A lysine on one of the target's helices, with a glutamate about a turn away on either side, sits where the antibody's heavy and light chains meet. The target is a pyrin domain-containing protein from Ranoidea, possibly just one domain of it. All structures and binding outcomes here are computed, not measured.

Target: MALSCKELIYSILKELRELNFREFKVYLNDEGILTPYKHIPVADLERADRIDVPDLLIRHYTQQGALEVTLKLLEAIRETNLAEKLRSKLTSLGVQEQSAMEVR

Starting Fv: VH: QVQLQQPGTELVKPGASVKLSCKASGYTFTDFAMHWVKQRPGQGLEWIGHILPHNGNTNYNEKFKRMATLTVDKSSSTAYMQLSSLTSEDSAVYYCARAKPLSRHTMAYWGQGTSVTVSS VL: EIQMTQTTSSLSASLGDRVTISCRASQDIRNFLNWYQQKPDGTVKLLIYYTSRLQSGVPSRFSGSGSGTDYSLTISNLEQEDIATYFCQQGFRAPLTFGGGTKLEIK

A model of the two together, with the target as the first chain:
């Protein structure tokens, strides 16, 4: 069974240690890294956990944008192995890249 | 295949405005950011800004913010850049470029560029 | 704003050579470094993205490496069609910025 976009992002975020997850959230508020996507306001982030953040990403950026932002922010916090893990999942499920356009 | 069609040349008088077009085909126009880049003759590349066609969100290089305006027409899959109050320093080739999938700050597909000449 | 520097503005080499073009960022860009080729007719193509990933359709004689602030593009087995100007570009943070370019010529 294919994971939903939300479940896929969660499976990656739950592997972050707390300090790295906090840094991830700091970058979600960073306009220069996210543009032309708008950053997520601090009020929405400050109590958001690893279960909440995938929903926030999808609401703000849609499914394709949520995946892209996740990939970039993992690289920005130097979680290159997790970024590659997510990329590999997307590639091996060529349907996932197609499904990112269809999964609605 | 992805194509970005730009007119080849535009001749503009100093102080006037011009609206450059970039007609996209071969992909879903609203899915990818569109960038605009300036190159003066014999010079390097300068990023002007980009736009996300889905919602019209933009960001500009501060250097160009007062003179460049990015818009899109979703129905015709066309991106536009309006340049206002042109001077001879604005004579250049202007490229549109589409973002790479999953990497919005990487310019994967480029138009051929529009050569703008601001004549005295 | 992150400044990108290509200290070599022009480079001459022979067919079959291996050439390396350097690019330096004013701060850590977390490997968000792209390379573009501009042919003499003005045509621009993406070659390398995220430091070392080859864009589809680009010959494998092109490769990229680097980290932090220091990056390079390598062209092995230089061919006539590689006459072009090569630009690095950081994609970490807006405003997006390009290096000044390195013009490659064949002797």
């Amino acid at each position: 069974m294919a994971l939903s976009c939300k479940e896929l992002i969660y499976s990656i975020l739950k592997e972050l240690r707390e300090l790295n997850f906090r840094e991830f959230k700091v970058y979600l508020n960073d306009e220069g890294i996210l543009t032309p996507y708008k950053h997520i306001p601090v009020a929405d982030l400050e109590r958001a956990d690893r279960i909440d953040v995938p929903d926030l990403l999808i609401r703000h950026y849609t499914q394709q944008g949520a995946l892209e932002v996740t990939l970039k922010l993992l690289e920005a916090i130097r979680e290159t192995n997790l970024a590659e893990k997510l990329r590999s999942k997307l590639t091996s499920l060529g349907v996932q890249e197609q499904s990112a356009m269809e999964v609605r | 295949q992805v194509q970005l069609q730009q007119p080849g040349t535009e001749l503009v008088k100093p102080g006037a405005s011009v609206k450059l077009s970039c007609k996209a085909s071969g992909y879903t126009f609203t899915d990818f950011a569109m960038h605009w880049v300036k190159q003066r003759p014999g010079q390097g590349l300068e990023w002007i800004g980009h736009i996300l066609p889905h919602n019209g969100n933009t960001n500009y290089n501060e250097k160009f913010k007062r003179m460049a305006t990015l818009t899109v027409d979703k129905s015709s899959s066309t991106a536009y850049m309006q340049l206002s109050s042109l001077t001879s320093e604005d004579s250049a080739v202007y490229y549109c470029a589409r973002a790479k999938p999953l990497s919005r700050h990487t310019m994967a597909y480029w138009g051929q560029g529009t050569s703008v000449t601001v004549s005295s | 704003e992150i400044q990108m520097t290509q200290t070599t503005s022009s480079l001459s080499a022979s067919l079959g050579d291996r050439v390396t073009i350097s690019c330096r960022a004013s701060q850590d860009i977390r490997n968000f470094l792209n390379w573009y080729q501009q042919k003499p007719d003005g045509t621009v193509k993406l070659l390398i993205y995220y430091t070392s990933r080859l864009q589809s359709g680009v010959p494998s004689r092109f490769s990229g490496s680097g980290s932090g602030t220091d990056y390079s593009l390598t062209i092995s087995n230089l061919e006539q069609e590689d006459i072009a100007t090569y630009f690095c570009q950081q994609g970490f943070r807006a405003p997006l910025t390009f290096g000044g370019g390195t013009k490659l010529e064949i002797k």

Numbering is sequential along each chain. The lysine is target K72, between E68 and E75. The heavy chain covers the target's T35–Y37 loop and E68, while the light chain takes G32, I33 and the stretch from K72 to R78. Each mutant is compared with the baseline, the best design so far.

## Heavy-chain 105

We begin with H to N at position 105, in CDR-H3. The histidine hydrogen-bonds to target K72 and the backbone of target T35. The result is a large predicted loss. Asparagine makes neither bond, and heavy-chain N57 lets go of target P36. The shorter side chain probably cannot bridge loop and helix.

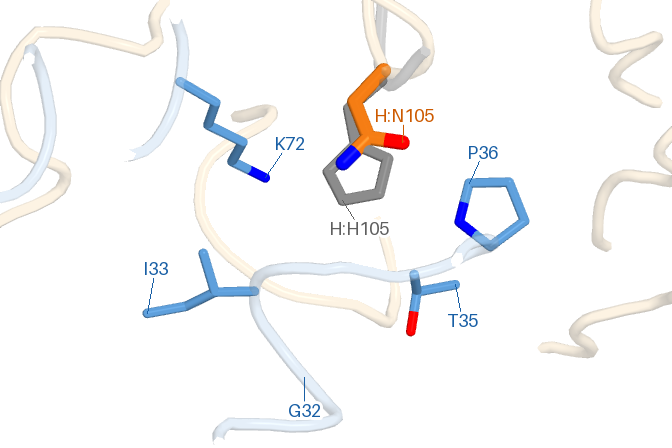
Heavy-chain H to N at position 105, with the old side chain gray, the new one orange and target residues, including T35 and K72, blue. Only one of the repeated predictions is pictured each time, with dashes for its possible hydrogen bonds; the description keeps to bonds found in a majority of the models.

## Light-chain 93

Next is R to K at position 93, in CDR-L3, where arginine forms a salt bridge with target D30 and lies against G32 and I33. Predicted affinity is lower. Lysine keeps all these contacts, so they don't explain the drop, although heavy-chain R104 loses its bond to the target I33 backbone.

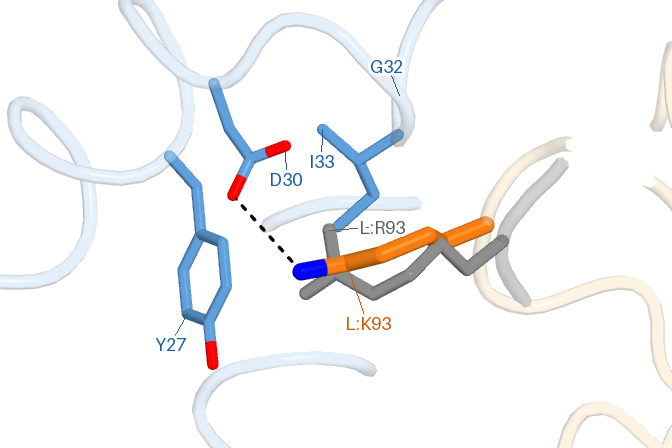
Light-chain R to K at position 93, beside target D30, G32 and I33.

## Heavy-chain 58

This swap is T to Q at position 58, a CDR-H2 residue that only grazes target T35. The mutant is predicted to bind better and becomes the baseline. Glutamine has no lasting contact with the target, so any benefit is presumably indirect.

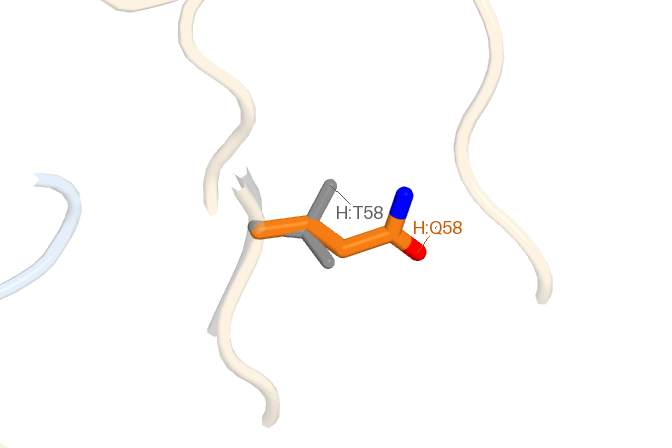
Heavy-chain T to Q at position 58, with no target residue near enough to draw.

## Light-chain 50

In CDR-L2, Y to F at position 50 removes the hydroxyl from a tyrosine that both rests on target E75 and hydrogen-bonds to it. This is expected to hurt badly. The ring still packs, but the bond is gone, probably leaving the carboxylate beside a greasy surface with less polar compensation.

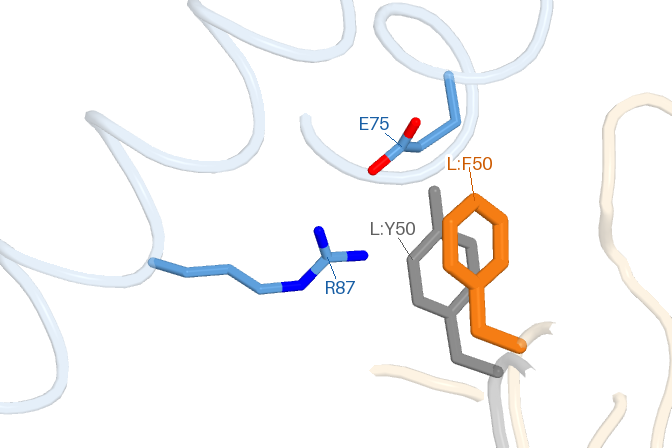
Light-chain Y to F at position 50, near target E75 and R87.

## Heavy-chain 102

L to I at position 102 reshapes a CDR-H3 side chain that leans on target E68. The mutant underperforms by a wide margin in silico. Isoleucine still touches E68 and adds target E97, so lost contacts are not the explanation. Branching next to the backbone may strain the loop.

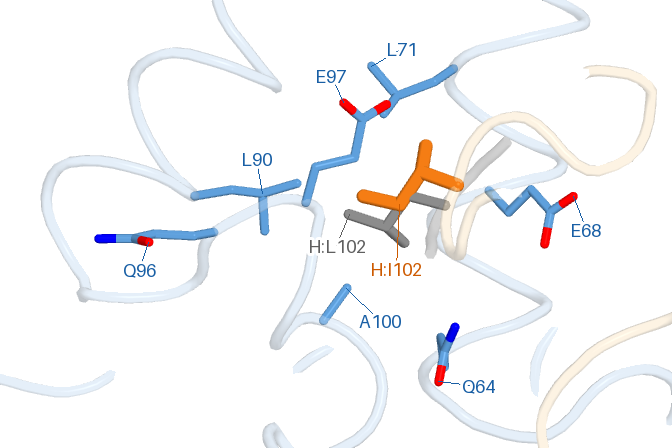
Heavy-chain L to I at position 102, among target E68, L71 and E97.

## Heavy-chain 33 and 101, light-chain 92

Three swaps come together: heavy-chain A to G at position 33 and P to I at position 101, and light-chain F to G at position 92. The alanine brushes target P36, the proline rests on E97, and the phenylalanine covers I33 and A76 while its backbone bonds to K72. Together they give a predicted loss.

Isoleucine spreads over target V95, Q96, E97 and A100, but neither glycine holds a firm contact, and heavy-chain H50 releases target T35. Lost packing may outweigh the new contacts, though no single swap can be blamed.

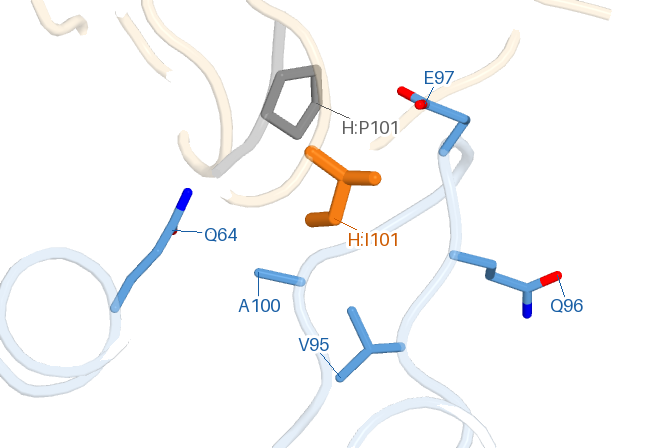
Heavy-chain P to I at position 101, with target V95, Q96, E97 and A100.

## Light-chain 93 again

R to S at position 93 shortens and neutralizes the residue that pairs with target D30 and packs against G32 and I33. Predicted affinity is essentially unchanged, and the baseline keeps arginine. Serine hardly reaches any of the three. Since lysine keeps the salt bridge and fares worse, that bridge seems to count for little.

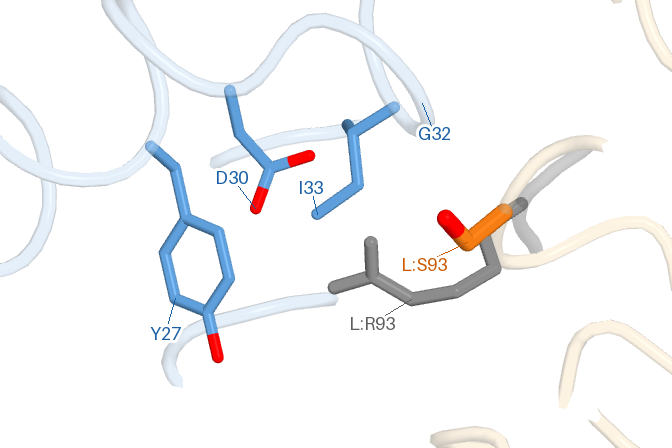
Light-chain R to S at position 93, near target D30, G32 and I33.

## Light-chain 94

Next door comes A to E at position 94. The alanine makes a main-chain hydrogen bond with the backbone of target G32. Predicted affinity is far lower, and the complex has no reliable modelled pose. Plausibly, so close an approach leaves no room for a long, charged side chain.

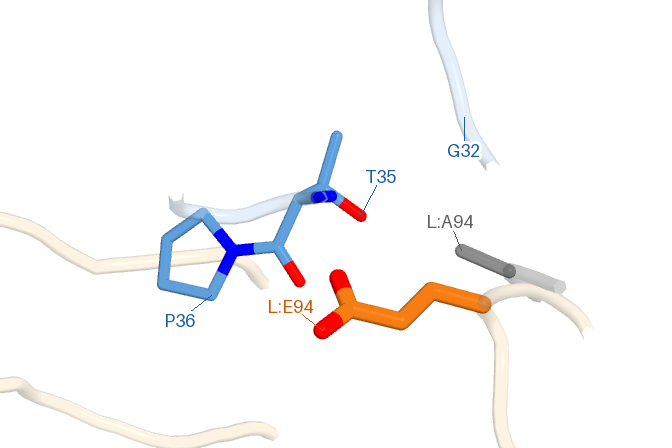
Light-chain A to E at position 94, near target G32, T35 and P36.

## Heavy-chain 31

In CDR-H1, D to G at position 31 replaces an aspartate that just skims target S99. The mutant is predicted to bind worse. Glycine gains a backbone bond to target Q64, so the contacts don't account for this. A floppier loop is one possibility.

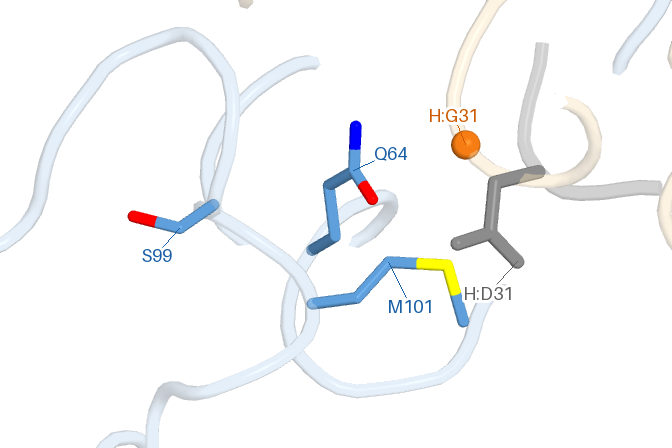
Heavy-chain D to G at position 31, with target Q64, S99 and M101.

## Light-chain 28

D to E at position 28 lengthens the CDR-L1 acid that pairs with target R78. The swap is expected to hurt. The salt bridge survives, leaving no obvious cause, though a longer side chain may cost more to hold still.

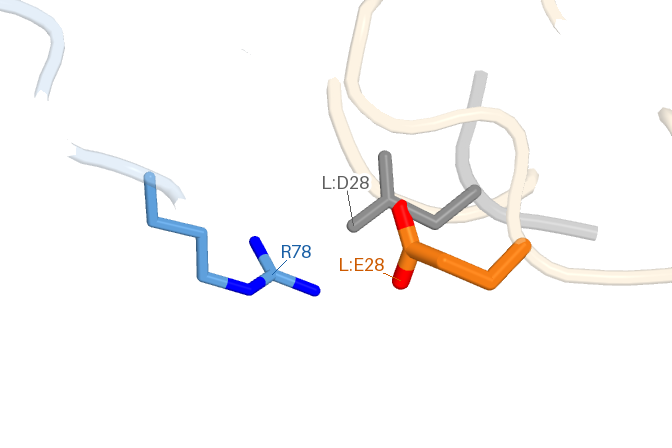
Light-chain D to E at position 28, opposite target R78.

## Heavy-chain 101 and 102, light-chain 50

This mutant combines heavy-chain P to N at position 101 and L to S at position 102 with light-chain Y to V at position 50. The old residues contact target E97, E68 and E75, respectively. The predicted loss is large, and no trustworthy pose emerges. Giving up packing on both chains may be too much, but the swaps cannot be separated.

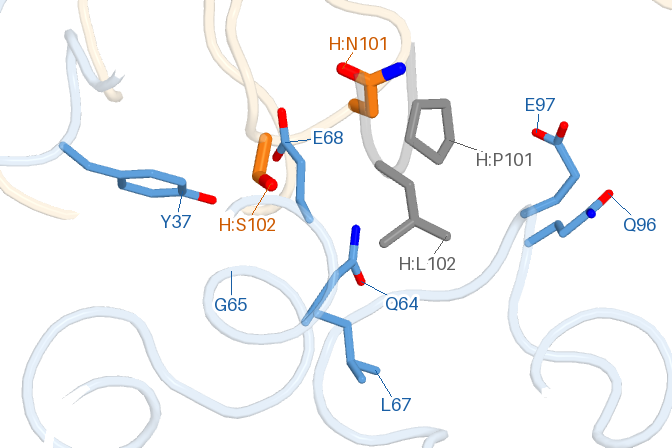
Heavy-chain P to N at position 101 and L to S at position 102, laid onto the baseline pose near target L67, E68 and E97.

## Light-chain 91

G to D at position 91 adds a side chain to a CDR-L3 residue whose backbone bonds to target K72. This mutant is predicted to bind much worse. The backbone bond stays, but aspartate forms no salt bridge with the lysine. Light-chain Y50 loses its bond to target E75 and light-chain F92 leaves target A76, suggesting that the added bulk disturbs its neighbors.

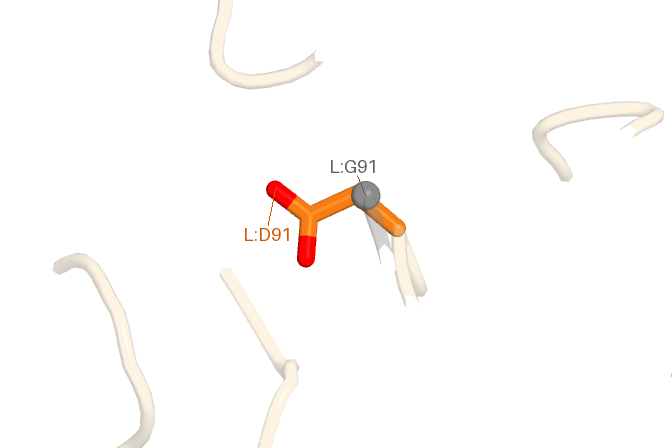
Light-chain G to D at position 91, with no target residue within drawing range.

## Light-chain 50, 53 and 92

Here the swaps are Y to P at position 50, R to T at position 53 and F to V at position 92. The tyrosine holds target E75, the arginine pairs with E84 and lies against R87, and the phenylalanine contacts I33, K72 and A76. The combination underperforms severely in silico, with no dependable pose. Shrinking all three probably removes too much of the light-chain surface, though each one's share is unknown.

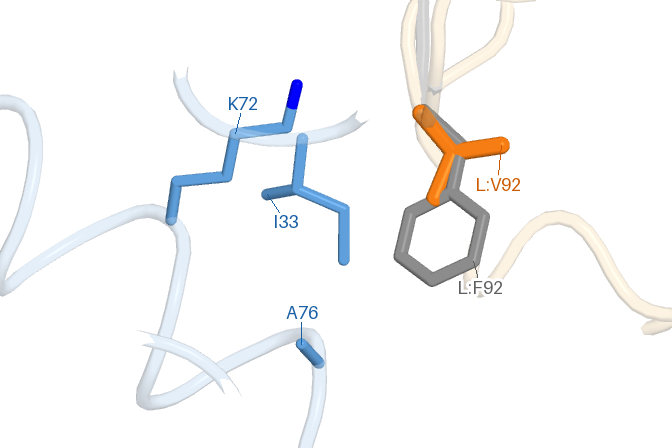
Light-chain F to V at position 92, overlaid on the baseline pose with target I33, K72 and A76.

## Heavy-chain 104

Now comes R to H at position 104, in CDR-H3. The arginine bonds to the target backbone at I33, L34 and T35, packs against L34, P36 and Y37, and forms a salt bridge with E68, while lying near the positive K72. The mutant outperforms the baseline in silico and replaces it.

Histidine keeps the bonds to L34 and T35 and the packing on Y37, and the heavy-chain L102 backbone now bonds to target E68. A largely neutral ring probably holds the loop without repelling K72. Light-chain Y50 loses its bond to target E75 here, so that bond is not indispensable in every setting.

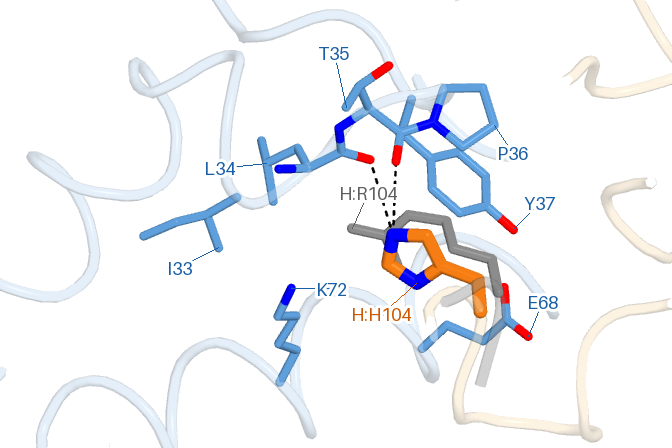
Heavy-chain R to H at position 104, among target L34, T35, Y37, E68 and K72.

## Heavy-chain 32, 54 and 101

These swaps are F to H at position 32, H to S at position 54 and P to L at position 101. In this baseline the phenylalanine grazes target Q64, the histidine rests on T62, and the proline lightly touches E68 and Q96. The trio brings a predicted gain, and all three are carried forward.

The new histidine still only grazes Q64, and serine leaves the target. Leucine packs on Q96 and E97, and its backbone bonds to E97. Heavy-chain R98 also pairs with target E97, and the heavy-chain S103 backbone bonds to target E68. A better-seated CDR-H3 is a reasonable reading, but no swap is tested alone.

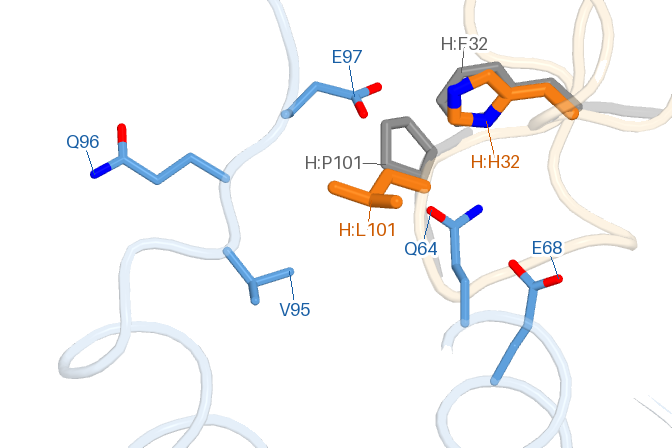
Heavy-chain P to L at position 101 and F to H at position 32, near target Q64, Q96 and E97.

## Heavy-chain 31, light-chain 32 and 50

Heavy-chain D to L at position 31 joins light-chain F to K at position 32 and Y to K at position 50. The aspartate's backbone now bonds to target Q64, the phenylalanine covers K72, E75 and A76, and the tyrosine lies on E75. Predicted affinity falls sharply.

Both lysines form salt bridges with E75, but the one at 50 approaches target R87, and leucine loses the Q64 bond. The pose shifts, shedding heavy-chain contacts with target T35, P36 and Y37. Charge pairs seem a poor substitute for aromatic packing, although the leucine may contribute too.

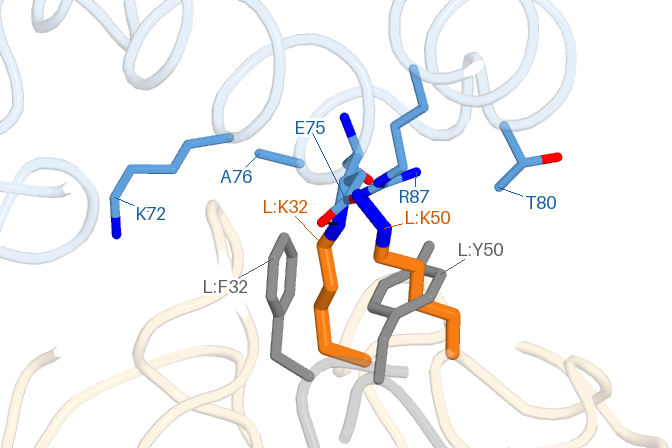
Light-chain F to K at position 32 and Y to K at position 50, around target K72, E75 and R87.

## Heavy-chain 33

A to V at position 33 enlarges a CDR-H1 residue sitting against target P36. The swap is expected to make no real difference, and alanine stays. Valine packs on the same proline, while heavy-chain S103 and H104 lose contacts with target E68. The bulk seems tolerated but unrewarded.

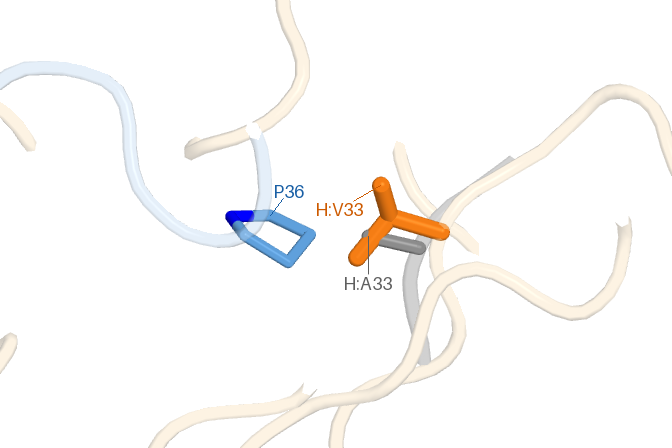
Heavy-chain A to V at position 33, against target P36.

## Heavy-chain 104 again

H to E at position 104 replaces the ring that bonds to the target L34 and T35 backbone and touches Y37 and E68. Predicted affinity is lower. Glutamate hydrogen-bonds to Y37, but gives up both bonds to the loop backbone and brings negative charge near E68. It cannot donate to backbone carbonyls, and lying between E68 and K72, this position appears to prefer a neutral donor to either charge.

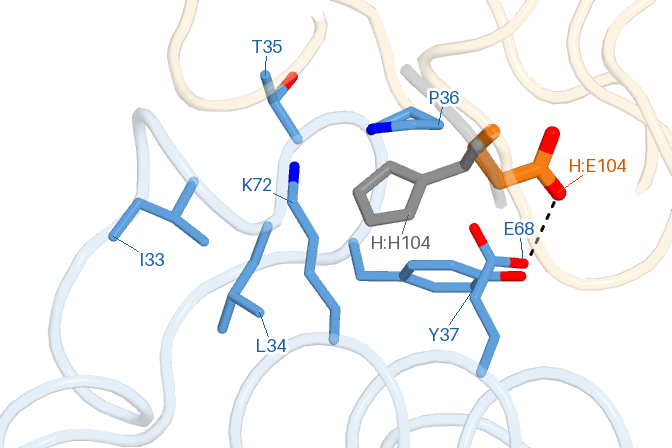
Heavy-chain H to E at position 104, with target L34, T35, Y37, E68 and K72.

## What the target wants

The best design is predicted to bind far better than the start, with a confidently modelled interface. Its swaps are all in the heavy chain: F to H at position 32, H to S at position 54, T to Q at position 58, P to L at position 101 and R to H at position 104.

Final Fv: VH: QVQLQQPGTELVKPGASVKLSCKASGYTFTDHAMHWVKQRPGQGLEWIGHILPSNGNQNYNEKFKRMATLTVDKSSSTAYMQLSSLTSEDSAVYYCARAKLLSHHTMAYWGQGTSVTVSS VL: EIQMTQTTSSLSASLGDRVTISCRASQDIRNFLNWYQQKPDGTVKLLIYYTSRLQSGVPSRFSGSGSGTDYSLTISNLEQEDIATYFCQQGFRAPLTFGGGTKLEIK

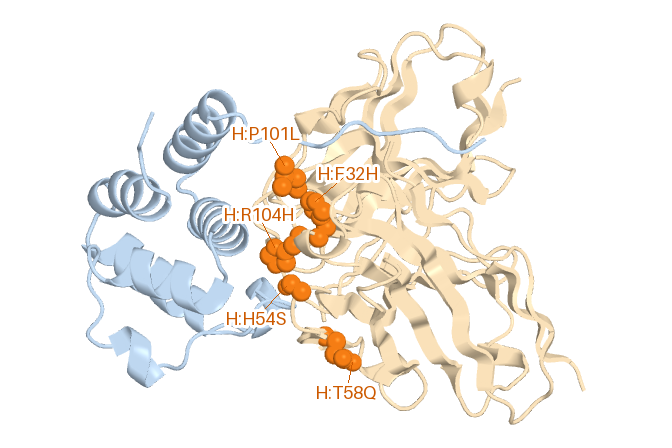
The whole final complex, with the target pale blue, the binder pale orange and side chains that differ from the start as orange spheres.

The predictions favor a binder that holds the target's L34–Y37 loop and its E68–E75 helix together. On the heavy chain, that means histidines at 104 and 105 bonding to the loop backbone, the latter also reaching target K72, and leucine rather than isoleucine at 102. Leucine at 101 suits target Q96 and E97, though it succeeds only as part of a group. Heavy-chain H50, L52, N57 and N59 surround target T35 and P36 but are never varied.

On the light chain, the predictions favor tyrosine at 50 against target E75, aspartate at 28 opposite target R78, and small residues at 91 and 94, where the backbone does the bonding. The phenylalanines at 32 and 92 look worth keeping, on evidence from combined swaps only. Light-chain 93 accepts serine, and heavy-chain 33 accepts valine.

They disfavor acids at light-chain 91 and 94, either charge at heavy-chain 104, glycine at heavy-chain 31, and stripping several packing residues at once. Here an extra salt bridge is no guarantee of higher predicted affinity, and a conservative swap is no guarantee of keeping it.